# Fitting a nanobody around a tryptophan

A tryptophan lies amid the helices of this binding site, with small residues and a leucine on one side and a proline and charged residues on the other. The target is a bacterial protein of the carboxymuconolactone decarboxylase family, and the binder is a nanobody. Every structure here is computed, and every statement about binding is inferred from those structures rather than measured.

Target sequence: MSLDAVKLGKDILAALSGSLTEKWPDVKDYGEAEAKKLAQTLVMIATLKATGKINKEQAELHLEMQKNATRMVLMTIEGLGVLSAEAAINSALSAVKDNVNTEIGFTLL

Starting nanobody: EVQLVESGGGLVQPGGSLRLSCAASDYVGSFLAIGWYRQAPGKGREFVAAIHGNGITKYADSVKGRFTISRDNSKNTVYLQMNSLRAEDTAVYYCAAFDSDLSGHDYWGQGTQVTVSS

Predicted structure:
């Protein structure tokens, strides 16, 4: 019952591609890399929380740091502004929220 | 390894219709998305329509109401029905499929010419 980074990454990628369909050929490599990073961050948070290494507030900071990094990467894409990048990230994380929140035992997403 | 073969292009009068086909060598429902992009001479590539693995469709504003994308999973084929064609729809139409793998490839067909001319 642990999080699988590859499955999470694929689920995140699918949701990102849905939000960014028109620009997908131009942004796919960024989307793939960022989906991996978001998934890896979520697995790291779950592991550290389960072993008592971080509390809820620290988990939220780790997530926000990665979300901000991903937003900045997506904003390098011509024609994609702050609001669109935020919407794409939020949609992608929403796609995995039930799985992640259930595994870590509190509402992170 | 994935092959995409387009067909159905041709010369048509304004107001006419064409149906483009994109036959894939793999199950079309397994891609993140499969769809159509077009390129007119001297212009950049433009999104036309796509169908995602979950069945959701997306269209460029310039084609909404005139073009319909659909998928036949039993034939591993994606279709683009183009109605009410206009001169500005003239372009090479490419089928593209985007892999669901985190390190996946994008696949492109050879392109099929659509010419709308009186």

Numbering runs sequentially along each chain and follows no antibody scheme. Initially, the nanobody's L32 and F98 touch the tryptophan, W24. Its framework and CDR2 cover the target's G18, T21, E22, P25 and D26, while CDR3 reaches toward K10, K28 and K36. Each candidate is made from the best design so far and compared with it.

## The CDR3 loop

What happens when CDR3 takes D99E, S103D and H105E together? The modelled interface improves, and all three substitutions are carried forward. Position 99 has no lasting target contact before or after, 103 still grazes the target's E32 and K36, and 105 still grazes K28. Elsewhere, the binder's H52 gains contact with the target's S17, and its G104 backbone gains a hydrogen bond to E32. Extra negative charge may suit the nearby lysines, but no single substitution can be credited.

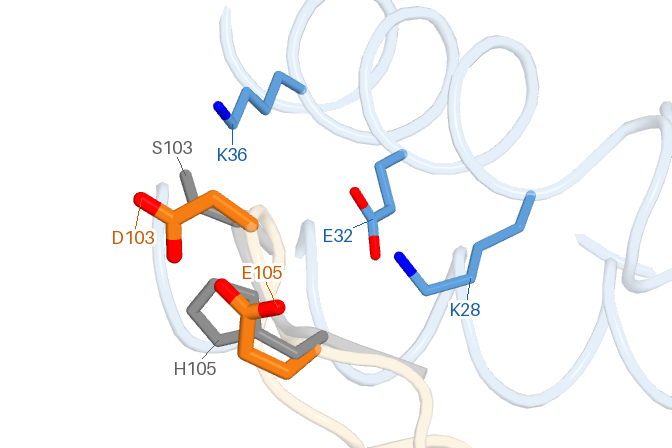
S103D and H105E near the target's K28, E32 and K36, with old side chains in gray, new ones in orange and target residues in blue. Here and below, any dashes link polar atoms that lie close in one sampled model; the text follows the consensus of the predictions, so the two can differ.

How does the combination of K58S, D101G and G104F fare? It ranks far lower, with no reliable binding arrangement predicted. Beforehand, K58 in CDR2 hydrogen-bonds to the target's G18 backbone and touches T21, D101 forms a salt bridge with K10, and the G104 backbone hydrogen-bonds to K28 and E32. Shortening the first two probably forfeits their contacts, and phenylalanine may crowd the loop, but these effects cannot be separated.

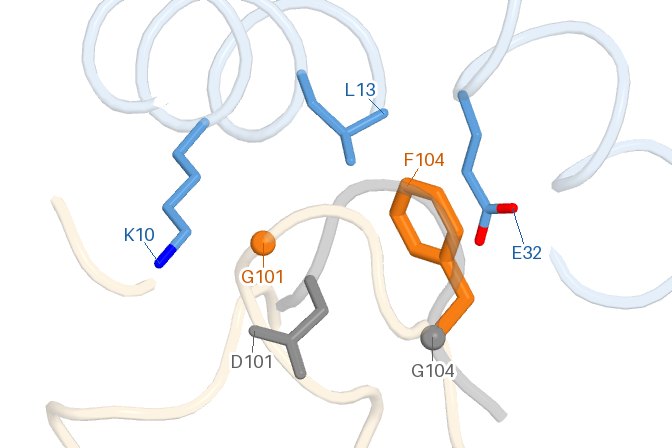
G104F and D101G with the target's K10, L13 and E32.

## CDR1 and the tryptophan

What does A33L do in CDR1? Computed binding goes up sharply, and the substitution joins the best design so far. Alanine makes no steady contact with the target, whereas leucine reaches W24. The longer hydrocarbon side chain probably covers a part of the indole ring that a methyl group cannot.

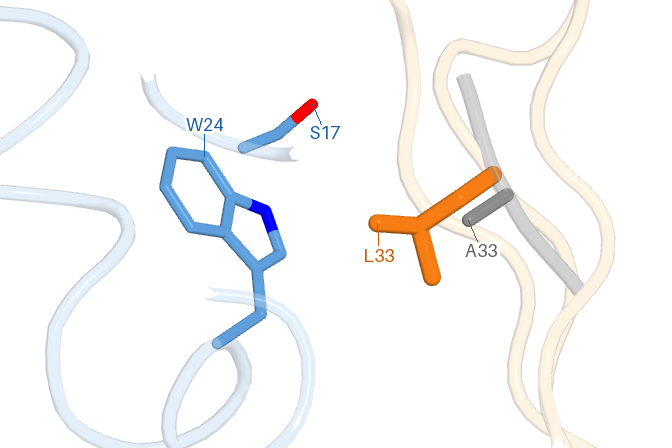
A33L beside the target's S17 and W24.

And L33F at the same position? The ranking stays about level, so leucine remains. Phenylalanine keeps the contact with the target's W24 and adds S17 and T21. Reaching the tryptophan with a sizeable nonpolar group seems to be what matters, since the wider footprint brings no clear advantage.

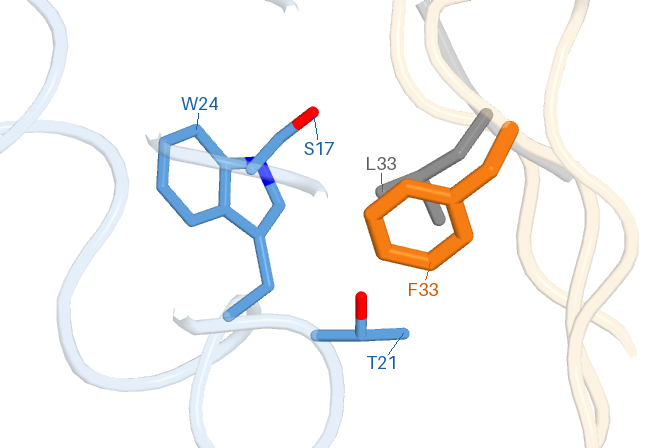
L33F with the target's S17, T21 and W24.

What follows from L32S, one residue earlier? The modelled interface deteriorates badly, and the nanobody's placement becomes uncertain. The binder's L32 rests against the target's L13, A14, S17 and W24, a mostly nonpolar patch. Serine is presumably too short and too polar to cover it.

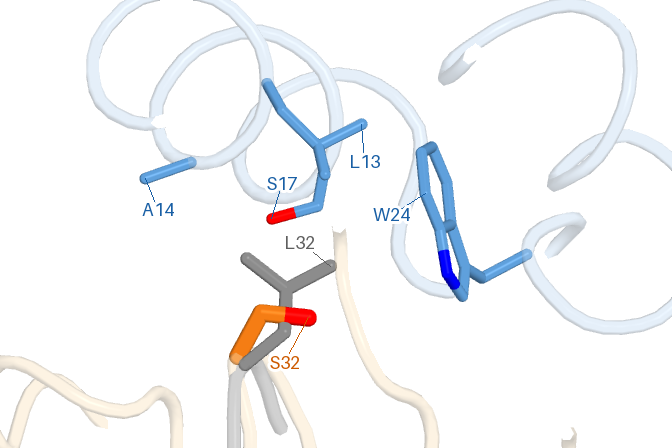
L32S, laid onto the earlier design's pose, with the target's L13, A14, S17 and W24.

Where do L33Q, K58Q and G104R leave the design? It ranks much lower, again without a dependable pose. A polar amide replaces the leucine against the target's W24, another replaces the lysine bonded to G18, and a bulky positive side chain enters beside K28. Any of these could be responsible, and the candidate is dropped.

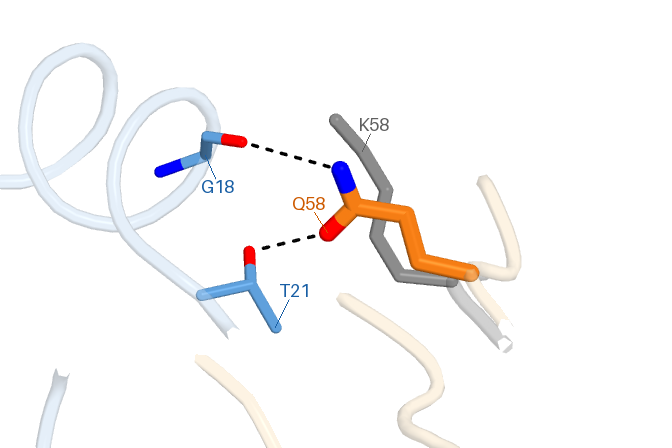
K58Q near the target's G18 and T21.

## Nonpolar contacts across the loops

What is the effect of F98D in CDR3? It is predicted to diminish binding greatly. Phenylalanine lies against the target's W24, P25 and K28. Aspartate hydrogen-bonds to W24 and still touches K28, but gives up P25. Although the binder's L33 and H52 gain contacts, its D101 loses the salt bridge to K10 and its G104 loses the bond to E32. A new hydrogen bond apparently cannot replace a broad ring against tryptophan and proline.

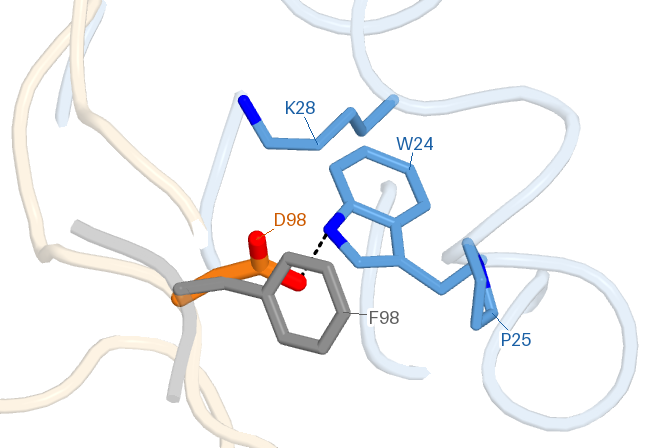
F98D with the target's W24, P25 and K28.

How do L32I, H52F and D103G work out together? Computed binding goes down steeply. Isoleucine keeps the target's L13, A14 and S17 but misses W24. Phenylalanine at 52 adds contact with G18 but cannot make histidine's hydrogen bond to T21. The G103 backbone bonds to the target's E32 as G104 lets go of it, and the binder's K58 and L102 lose T21 and K36 respectively. The lost W24 contact and T21 bond are plausible causes, though neither is isolated.

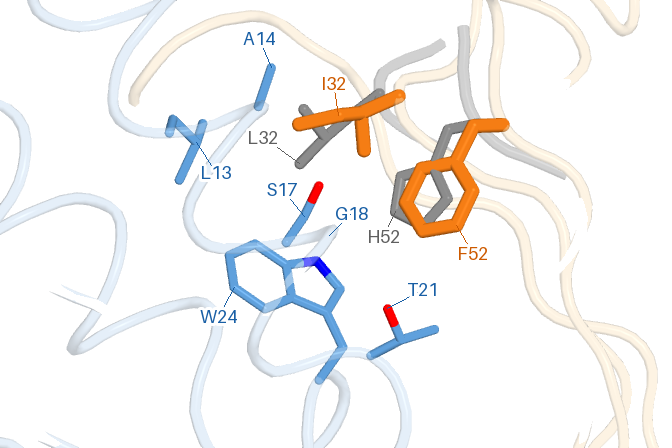
L32I and H52F with the target's L13, A14, S17, G18, T21 and W24.

What comes of I34T, L102G and D106E? The candidate ranks far below the best design so far. Position 34 has no steady target contact either way, and 106 stays against the target's K28. The conspicuous change is at 102, where leucine lies along the target's G9, K10, L13 and K36, but glycine only skims the surface. The G104 bond to the target's E32 also disappears. Losing the leucine is the likeliest cause, although an effect of I34T on the nanobody's fold cannot be excluded.

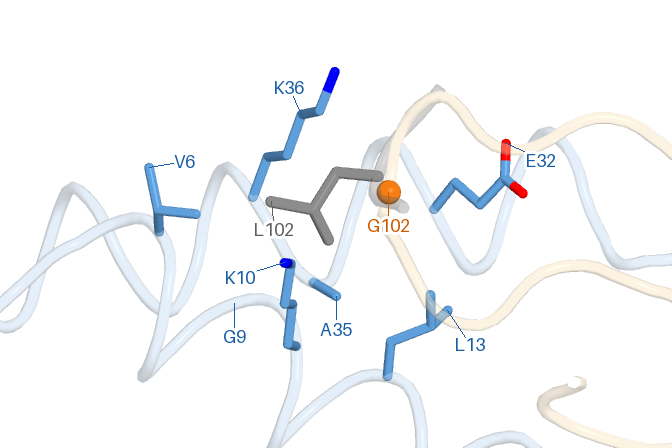
L102G with the target's V6, G9, K10, L13, E32, A35 and K36.

How does L32Y compare? The modelled interface deteriorates, though less than with serine. Tyrosine retains the target's L13, A14, S17 and W24 and adds a hydrogen bond to W24. In CDR3, however, G104 loses its bond to the target's E32, and D103 gains a salt bridge to K36 while coming close to the like-charged E32. The larger ring may shift the fit at the neighboring loop's expense.

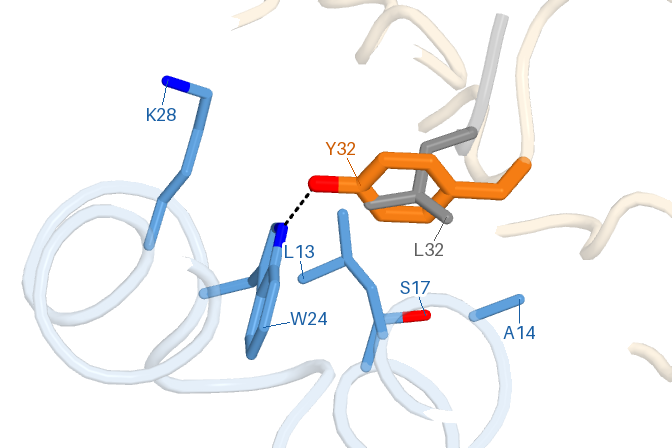
L32Y with the target's L13, A14, S17, W24 and K28.

## CDR3 and the target's charged residues

What do L102G, G104S and E105T produce? Computed binding drops a long way. Serine at 104 keeps the backbone bonds to the target's K28 and E32 and adds hydrogen bonds to D29 and E32, while position 105 loses its faint contact with K28. Glycine at 102 again gives up leucine's close fit. The added polar contacts do not appear to compensate.

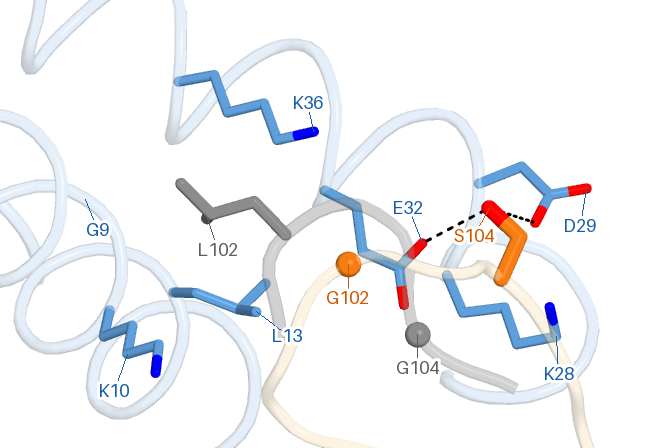
L102G and G104S with the target's G9, K10, L13, K28, D29, E32 and K36.

What if L102G is paired with L33F? This candidate also ranks far lower. Phenylalanine touches the target's S17, T21 and W24 as before, glycine merely brushes L13 and E32, and the binder's H52 loses S17. Because L33F alone is roughly neutral, the loss points to L102G. Leucine probably fills the space beside the target's G9 and L13 and leans on the hydrocarbon stems of K10 and K36.

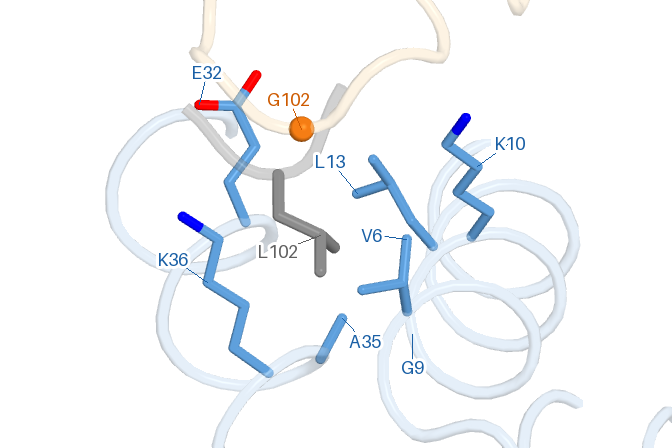
L102G among the target's V6, G9, K10, L13, E32, A35 and K36.

What about D103Y on its own? It is predicted to diminish binding. Aspartate hardly reaches the target's E32, whereas tyrosine lies against both E32 and K36. Meanwhile, the binder's L102 loses K36. The ring may compete with its neighbor for that lysine, and it also removes a negative charge.

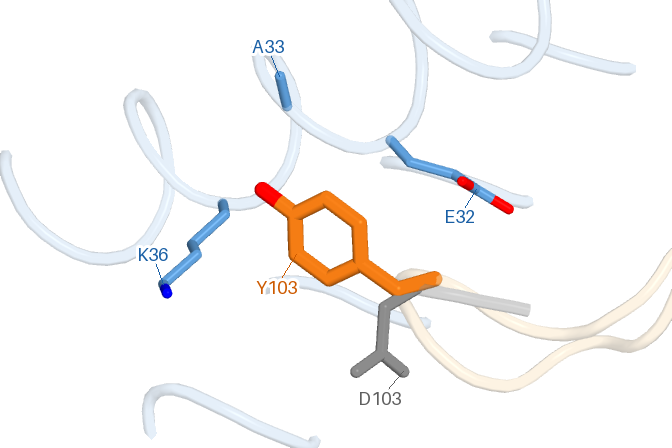
D103Y beside the target's E32, A33 and K36.

How does the design respond to H52E, F98L and S100N? The modelled interface deteriorates markedly. Glutamate at 52 loses the target's S17 and the hydrogen bond to T21. Leucine at 98 keeps W24 but loses P25 and K28, and position 100 remains peripheral. The binder's D103 gains a salt bridge to K36 as D101 loses its own to K10. The changes at 52 and 98 both look costly, but their shares are unknown.

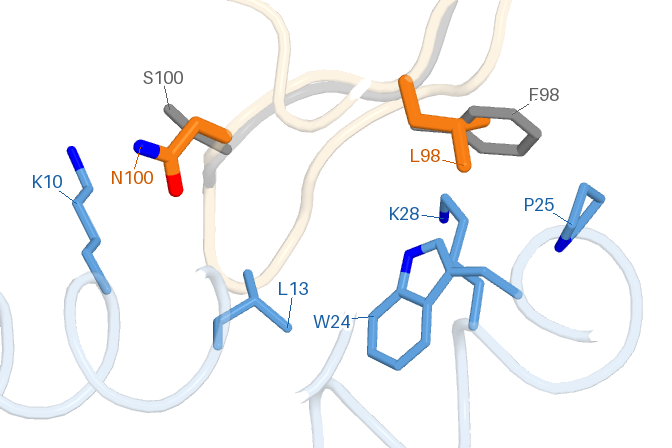
F98L and S100N with the target's K10, L13, W24, P25 and K28.

## Around the target's S17 and W24

What results from L32R with H52N? The pair ranks much lower, and the prediction yields no trustworthy complex. Arginine brings a long, charged side chain to the patch around the target's L13 and W24, while asparagine replaces the histidine that touches S17 and bonds to T21. Arginine is the stronger suspect given the other results at 32, but it is not tested alone.

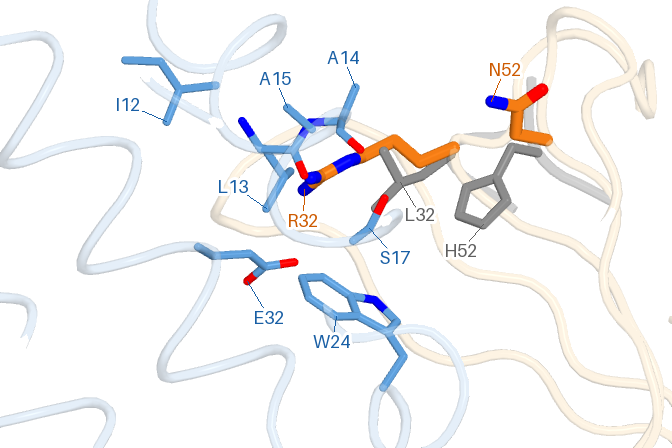
L32R and H52N, laid onto the earlier design's pose, with target residues including L13, A14, S17 and W24.

How do L32Q and Y59Q fare? Computed binding goes down heavily. Glutamine at 32 keeps the target's L13, A14 and S17 and hydrogen-bonds to S17, but loses W24. Position 59 in CDR2 gives up only a glancing contact with the target's E22. The larger contact change is at 32, though Y59Q may contribute.

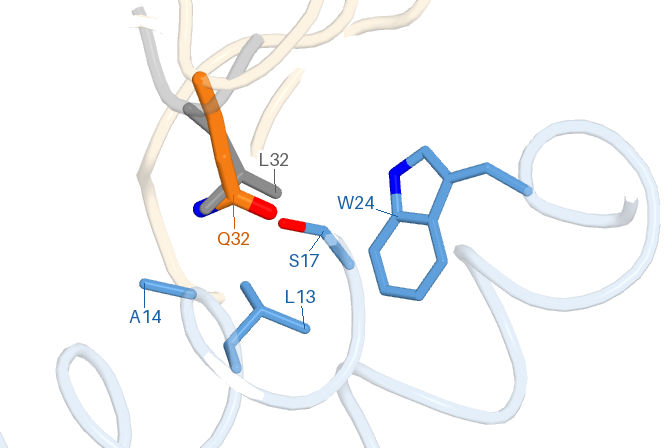
L32Q with the target's L13, A14, S17 and W24.

What do F98Y and D106E do together? They are predicted to boost binding, and both are kept. Tyrosine preserves the ring's contacts with the target's W24, P25 and K28, and glutamate stays against K28. The framework's R45 gains contact with the target's P25, but that also occurs in two lower-ranking candidates. The contacts therefore do not explain the gain or assign it to either substitution.

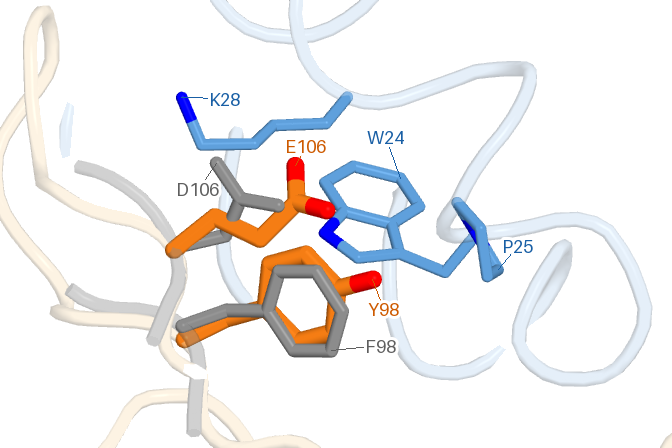
F98Y and D106E with the target's W24, P25 and K28.

## What the target wants

The best design overall carries A33L, F98Y, D99E, S103D, H105E and D106E. It ranks far higher than the starting nanobody, and its interface is predicted with confidence.

Final nanobody: EVQLVESGGGLVQPGGSLRLSCAASDYVGSFLLIGWYRQAPGKGREFVAAIHGNGITKYADSVKGRFTISRDNSKNTVYLQMNSLRAEDTAVYYCAAYESDLDGEEYWGQGTQVTVSS

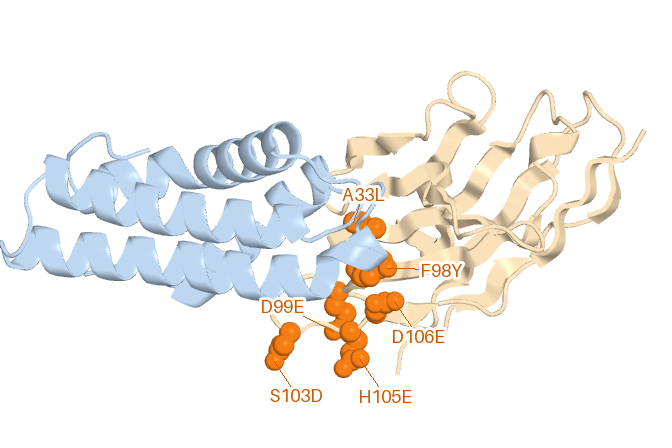
The whole final complex, with the target in pale blue, the binder in pale orange and side chains that differ from the start as orange spheres.

The predictions favor surrounding the target's W24 with nonpolar side chains: leucine at binder position 32, leucine or phenylalanine at 33, and an aromatic ring at 98 that also covers P25 and K28. Every candidate replacing L32 ranks lower, suggesting that shape matters as well as hydrophobicity. Leucine at 102 provides another anchor, against the target's G9, K10, L13 and K36.

Around this core, the favored design keeps H52 bonded to the target's T21, K58 to G18, and the G104 backbone to K28 and E32. Its CDR3 is acidic, with D101 paired to the target's K10. These preferences are less certain because they come from combined substitutions. Framework residues Y37, R45, F47 and W108 cover the target's stretch from T21 to D26 and are never varied.

The predictions argue against stripping the side chain from 102, putting tyrosine at 103, or trading nonpolar coverage at 32 or 98 for a polar group, even one that makes a new hydrogen bond.